# Editing a nanobody against a Chloroflexota LiaF-like domain

The binder covers a patch of strands and adjoining loops where acidic side chains lie among alanines, glycines and a few larger nonpolar residues. This surface belongs to the target, a cell wall-active antibiotics response LiaF-like C-terminal domain-containing protein from a Chloroflexota bacterium. All structures and binding effects described here come from computation rather than experiment.

Target sequence: MEVDIDSMAAGWDLDLRNVNVRRLSVEGAVVDLKIQLPISAGETQVDVAAGVANVELVVPGGVSANIEIDSPLGSTQVDPNRFVETQEGFRSIRYSETGHRVDIDVEALSANVTVN

Starting nanobody: QVQLVESGGALVQPGGSLRLSCAASGFTLPIKIVRWYRQAPGKEREWVAGMYVAYDYISYEDSVKGRFTISRDDARNTVYLQMNSLKPEDTAVYYCNVYAGRKYWGQGTQVTVSS

Computed backbone of the complex, before any changes:
Amino acid sequence: MEVDIDSMAAGWDLDLRNVNVRRLSVEGAVVDLKIQLPISAGETQVDVAAGVANVELVVPGGVSANIEIDSPLGSTQVDPNRFVETQEGFRSIRYSETGHRVDIDVEALSANVTVN
Amino acid sequence: QVQLVESGGALVQPGGSLRLSCAASGFTLPIKIVRWYRQAPGKEREWVAGMYVAYDYISYEDSVKGRFTISRDDARNTVYLQMNSLKPEDTAVYYCNVYAGRKYWGQGTQVTVSS
Repeated sequence: MEVDIDSMAAGWDLDLRNVNVRRLSVEGAVVDLKIQLPISAGETQVDVAAGVANVELVVPGGVSANIEIDSPLGSTQVDPNRFVETQEGFRSIRYSETGHRVDIDVEALSANVTVN
Repeated sequence: QVQLVESGGALVQPGGSLRLSCAASGFTLPIKIVRWYRQAPGKEREWVAGMYVAYDYISYEDSVKGRFTISRDDARNTVYLQMNSLKPEDTAVYYCNVYAGRKYWGQGTQVTVSS
């Protein structure tokens, strides 16, 4: 399943834990997004493109995440017991390529990203 | 083939003005985010101005607010940076950066502000 969301300014609270989503695209001038990511959907790609992106990602236990953020302004907050910093963002400490995975790409002018 | 070509860099006196252009060609996906960066010798590249194209959301780095203006000509697929009240601290190579499904960089154009 592929989902595209585009709105000038909107808040979204998406519960995808039991949803088989292959790709989600969220766009807008101001994006406020909370996502509970799929537990067992295989590979899921999430793309956010915005002027301002405020993003909260909830990664279920047992799911590997790779998160890339490209924004000149903003901040990131992650649980250091679950995620390590990479050159382009952060990823799960025990990343597994054979399990369920989520890949998140955030492109913005200002991005505040929280990963729980 | 995707190309970004910057032009308009020059030597100018303090207080002068320049307009930089970034001509985009060969894009098959819509340009969503446009950014201008600059890099002075011996320094890290720094962000200057940006635009989220679909809704004309524009943001500037604090030191250029009120002096620089980012704009776009859709018909020519060209992005501009109007630079007024130039200072010696603005001396740098200026780069345009475009996000259209992925990121693309131009080659850079030299701006020198010197008396």

Residues are numbered sequentially along each chain, not by an antibody scheme. Each round edits the template, the best design so far, which is initially the starting nanobody.

## Round 1: Tyr57Asn

The binder's Tyr57, in CDR2, rests against the target's Gly51, Val52 and Leu109. Predicted binding by the Tyr57Asn variant trails that of the template. Asparagine touches only Gly51, suggesting that a short polar group cannot replace the ring over this nonpolar patch.

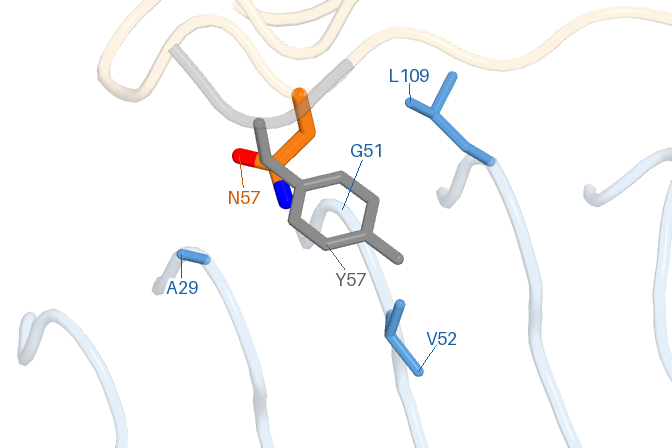
Tyr57Asn near Gly51, Val52 and Leu109, with the old side chain gray, the new one orange and target residues blue. These views use one predicted model apiece and draw its polar contacts as dashes; the text follows the consensus of the predictions, so the two can differ.

## Round 2: Tyr55Asp and Tyr99His

Tyr55, in CDR2, lies over the target's Ser7, Met8, Gly28 and Ala29, hydrogen bonding to Asp6 and the Met8 backbone. Tyr99, in CDR3, touches the target's Glu107. Computationally, the binder carrying Tyr55Asp and Tyr99His compares unfavorably with the template. His99 retains Glu107, but Asp55 touches only Met8 and Ala29. Lost coverage and a negative charge near Asp6 may both matter, although the edits cannot be separated.

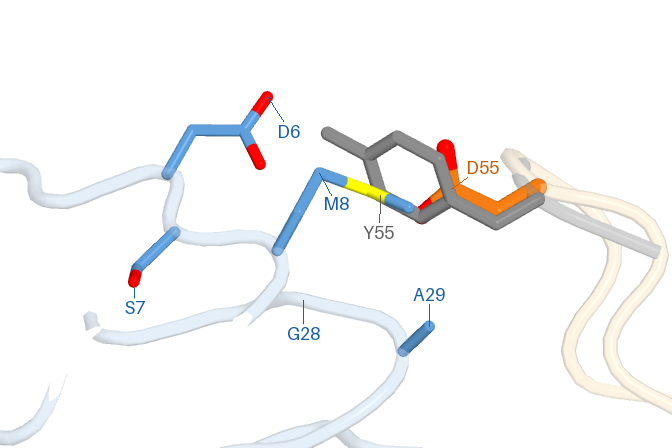
Tyr55Asp beside the target's Asp6, Ser7, Met8, Gly28 and Ala29.

## Round 3: Tyr55Ile

The same tyrosine, spanning the target's Asp6 to Met8 as well as Gly28 and Ala29, now changes alone. Following Tyr55Ile, predicted binding is reduced. Isoleucine reaches only Met8 and Ala29 and forms no hydrogen bonds, so hydrophobicity without the broad ring seems insufficient.

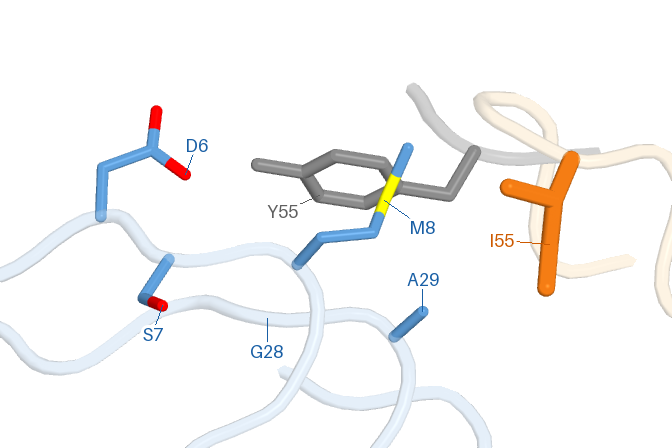
Tyr55Ile with the target's Asp6, Ser7, Met8, Gly28 and Ala29.

## Round 4: Arg35Lys

Arg35, in CDR1, hydrogen bonds to the target backbone at Asp70 and Ala108 and forms a salt bridge with Glu107. Incorporating Arg35Lys is predicted to boost affinity. Lysine preserves these interactions, adds a salt bridge to Asp70 and meets Leu109, perhaps because its slimmer tip fits the site more easily. This variant becomes the template.

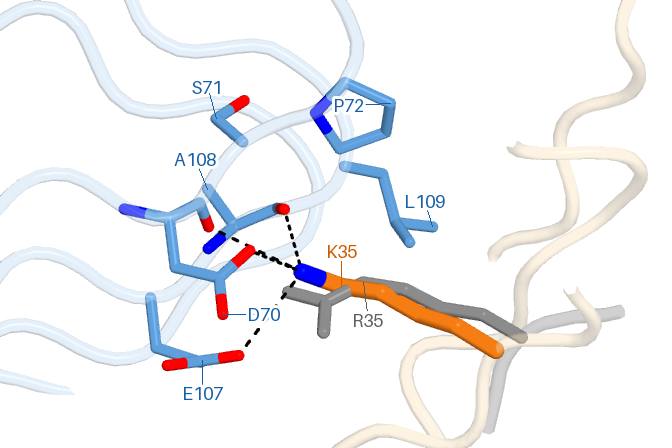
Arg35Lys among the target's Asp70, Glu107, Ala108 and Leu109.

## Round 5: Tyr52Asn and Tyr99Met

Tyr52, in CDR2, covers the target's Gly28, Ala29, Ala50 and Gly51 and hydrogen bonds to the Gly28 backbone; Tyr99 now touches Ala49 and Glu107. Grafting Tyr52Asn and Tyr99Met onto the template greatly loosens its modelled grip. Asn52 keeps only Ala50, and Met99 only Glu107. Removing both rings with little in return may explain the loss, but neither edit is isolated.

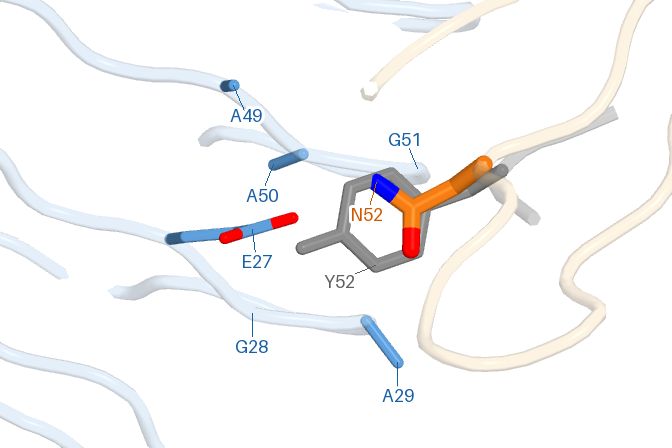
Tyr52Asn near the target's Gly28, Ala29, Ala50 and Gly51.

## Round 6: Lys35Gln

Lys35 pairs with the target's Asp70 and Glu107, bonds to the Asp70 and Ala108 backbone and touches Leu109. Predicted binding by the Lys35Gln variant resembles that of the template, which is retained. Glutamine keeps only Leu109, while the binder's Ile33 gains Ala108 and Leu109. Nonpolar contact may offset the lost polar bonds, so charge here appears dispensable.

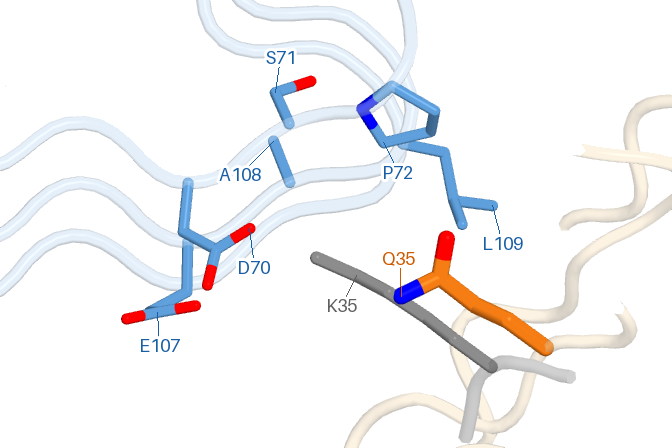
Lys35Gln beside the target's Asp70, Glu107, Ala108 and Leu109.

## Round 7: Tyr55Leu and Tyr99His

In this template Tyr55 meets the target's Ser7, Met8 and Ala29 and bonds to the Met8 backbone, while Tyr99 meets Ala49 and Glu107. Computationally, the binder carrying Tyr55Leu and Tyr99His compares very unfavorably with the template. His99 gains hydrogen bonds to Glu27 and Glu107, but Leu55 holds only Ala29, and Lys35 loses its Glu107 salt bridge. The result fits a need for a ring at 55 without excluding a cost from histidine.

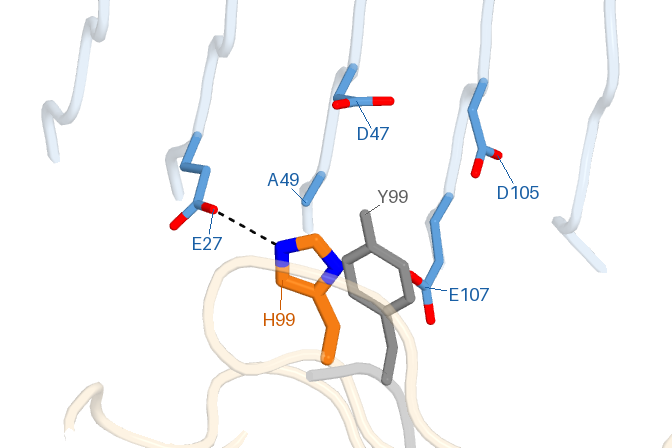
Tyr99His near the target's Glu27, Ala49 and Glu107.

## Round 8: Asp56Gly

Asp56, in CDR2, makes no lasting contact with the target. Following Asp56Gly, predicted binding is essentially unaltered, and the template stands. Glycine makes no steady contact either, as befits a position outside the interface.

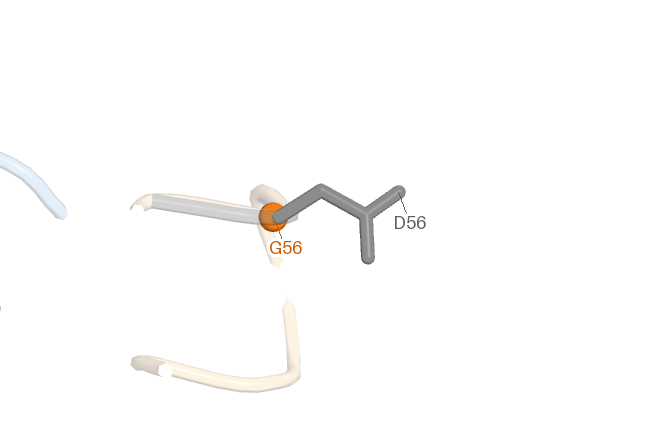
Asp56Gly, with no target residue close enough to be drawn.

## Round 9: Gly50Asn

The binder's Gly50, in CDR2, only grazes the target's Leu109. Incorporating Gly50Asn is predicted to reduce affinity sharply. The variant cannot be placed reliably on the target, so its contacts are unknown. A side chain here may crowd Leu109 or disturb the nanobody's own structure.

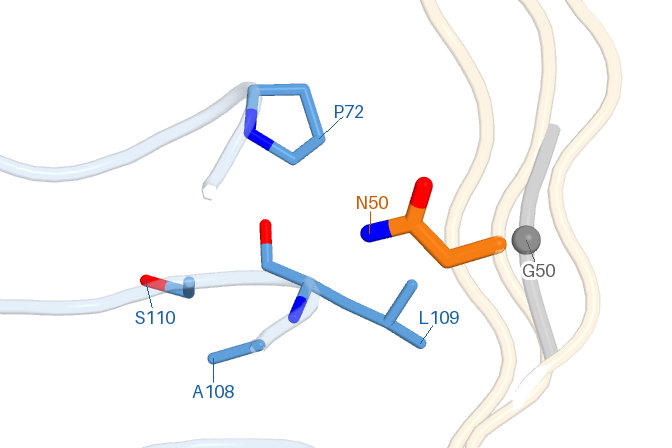
Gly50Asn, laid onto the earlier design's pose, near the target's Pro72, Ala108 and Leu109.

## Round 10: Lys32Asn and Gly50Leu

Lys32, in CDR1, forms a salt bridge with the target's Glu27, and Gly50 sits just within reach of Leu109. Grafting Lys32Asn and Gly50Leu onto the template severely loosens its predicted grip. Again no dependable binding arrangement emerges. Filling position 50 could suffice to explain this, which leaves the effect of Asn32 uncertain.

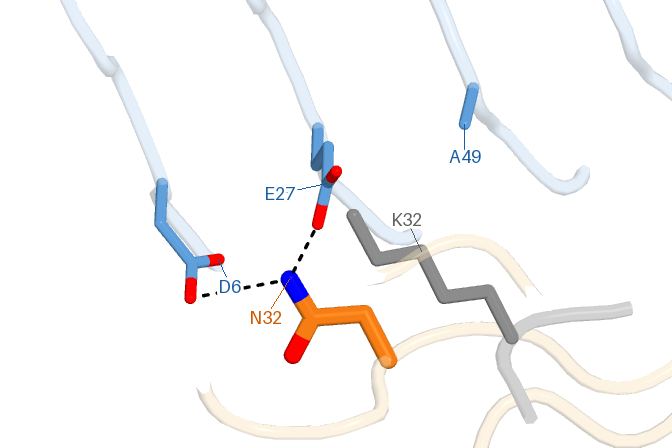
Lys32Asn with the target's Asp6, Glu27 and Ala49.

## Round 11: Tyr52Leu and Tyr55Phe

Tyr52 covers the target's Gly28, Ala29, Ala50 and Gly51, and Tyr55 covers Ser7, Met8 and Ala29; each bonds to target backbone. Computed binding by the variant with Tyr52Leu and Tyr55Phe resembles that of the template, and neither edit is kept. Leu52 touches only Ala50, whereas Phe55 retains its neighbours and extends to Glu27 and Gly28. The ring at 55 seems to matter more than its hydroxyl, and may compensate for the smaller residue at 52.

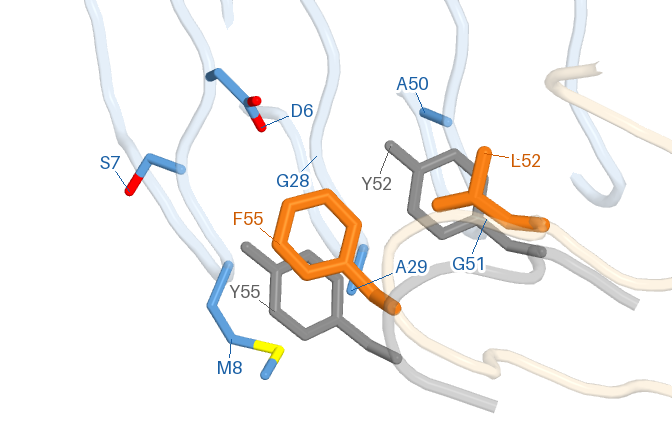
Tyr52Leu and Tyr55Phe over the target's Ser7, Met8, Gly28, Ala29 and Ala50.

## Round 12: Lys35Thr

Lys35 reaches the target's Asp70, Glu107, Ala108 and Leu109. Computationally, the binder carrying Lys35Thr compares unfavorably with the template. Threonine loses the polar bonds and only brushes Leu109. Since uncharged glutamine is tolerated, insufficient reach is a likelier cause than lost charge alone.

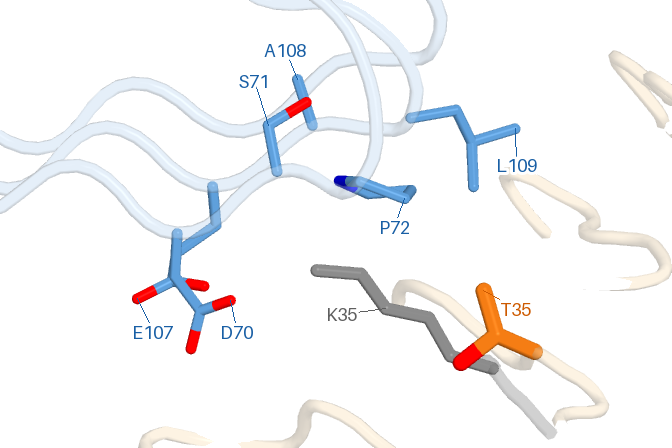
Lys35Thr near the target's Asp70, Glu107, Ala108 and Leu109.

## Round 13: Tyr52Trp

Tyr52 lies across the target's Gly28, Ala29, Ala50 and Gly51, bonding to the Gly28 backbone. Following Tyr52Trp, predicted binding is greatly reduced. Tryptophan covers the same residues plus Ala49, but the Gly28 bond disappears, as does that from Tyr55 to Met8. Round 6 loses both bonds without harm, so the contacts explain little; the larger ring may simply fit poorly.

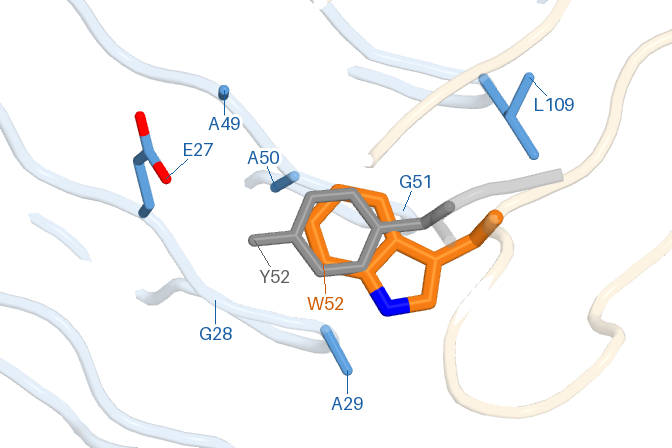
Tyr52Trp against the target's Gly28, Ala29, Ala49, Ala50 and Gly51.

## Round 14: Tyr52Gly and Ala54Arg

Tyr52 occupies that same glycine and alanine patch, while Ala54, also in CDR2, has no persistent target contact. Incorporating Tyr52Gly and Ala54Arg is expected to boost affinity. Gly52 makes no steady contact, but Arg54 forms a salt bridge with the target's Asp6 and lies against Glu27, whose salt bridge to Lys32 is lost. Removing the ring may make room for arginine to reach these acids, though neither edit can be credited alone. Both enter the template.

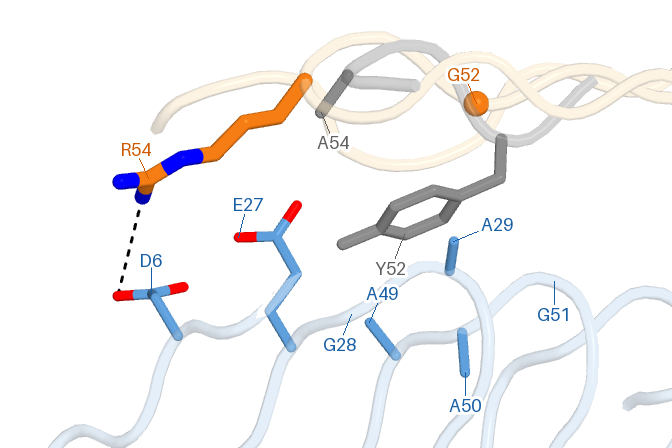
Tyr52Gly and Ala54Arg near the target's Asp6, Glu27, Gly28 and Ala29.

## Round 15: Lys35Arg

Lys35 still bonds to the target's Asp70, Glu107 and Ala108 and touches Leu109. Grafting Lys35Arg onto the template loosens its modelled grip. Arginine makes the same hydrogen bonds and salt bridges but misses Leu109. Together with round 4, this suggests that fit distinguishes the two basic residues.

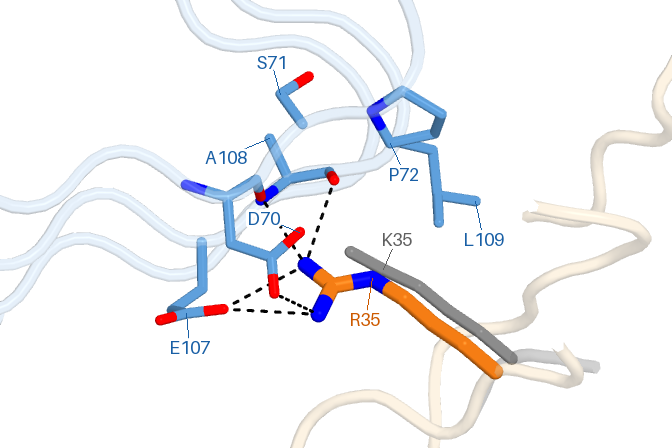
Lys35Arg among the target's Asp70, Glu107, Ala108 and Leu109.

## Round 16: Lys32Tyr

Lys32 now lies against the target's Glu27 and Ala49. Predicted binding by the Lys32Tyr variant falls far behind that of the template. Tyrosine hydrogen bonds to Glu27 but loses Ala49, while Arg54 no longer rests against Glu27 and Tyr55 loses a bond to the Ser7 backbone. The ring probably disturbs these neighbours, besides removing positive charge from an acidic area.

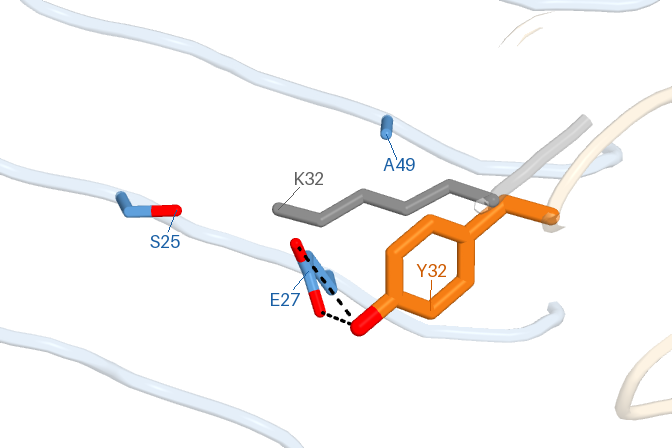
Lys32Tyr beside the target's Ser25, Glu27 and Ala49.

## Round 17: Tyr99Arg

Tyr99 touches the target's Ala49 and Glu107 and, in this template, hydrogen bonds to Asp105. Computationally, the binder carrying Tyr99Arg compares favorably with the template. Arginine keeps contact with Glu107 and forms salt bridges with Glu68, Asp70 and Glu88. Its reach into this acidic cluster apparently outweighs the loss of salt bridges from the binder's Lys35 to Glu107 and Lys103 to Asp70. The edit is kept.

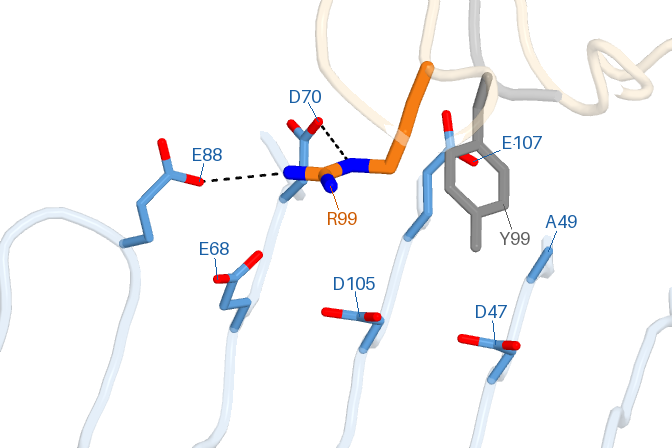
Tyr99Arg near the target's Glu68, Asp70, Glu88 and Glu107.

## The design with Arg35Lys, Tyr52Gly, Ala54Arg and Tyr99Arg

The best design carries these four edits. It is predicted to bind far better than the starting nanobody, with a confidently modelled interface.

Final sequence: QVQLVESGGALVQPGGSLRLSCAASGFTLPIKIVKWYRQAPGKEREWVAGMGVRYDYISYEDSVKGRFTISRDDARNTVYLQMNSLKPEDTAVYYCNVRAGRKYWGQGTQVTVSS

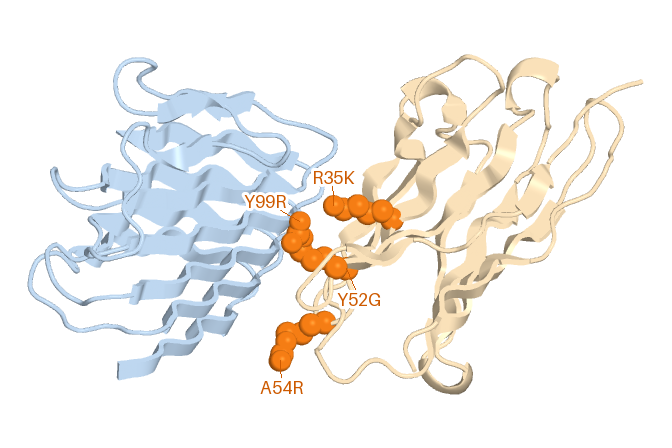
The final complex, with the target pale blue, the binder pale orange and side chains that differ from the start as orange spheres.

## What the target wants from a binder

The predictions favor long, positively charged side chains facing two acidic areas. The binder's Arg99 engages the target's Glu68, Asp70 and Glu88, while Arg54, introduced together with Gly52, pairs with Asp6 and Glu27, beside Lys32. At position 35, a slender side chain that reaches Leu109 is preferred: lysine, or comparably glutamine, over arginine or threonine.

Between and around these charges, the models favor aromatic rings at binder position 55, over the target's Ser7, Met8 and Ala29, and at 57, over Gly51 and Leu109. The binder's Ile33 against Glu107 to Leu109, and framework Trp47 against Pro72 and Leu73, also contribute contacts but remain untested.

The predictions argue against adding a side chain at binder position 50, tryptophan at 52, tyrosine at 32, or giving up the rings at 55 and 57.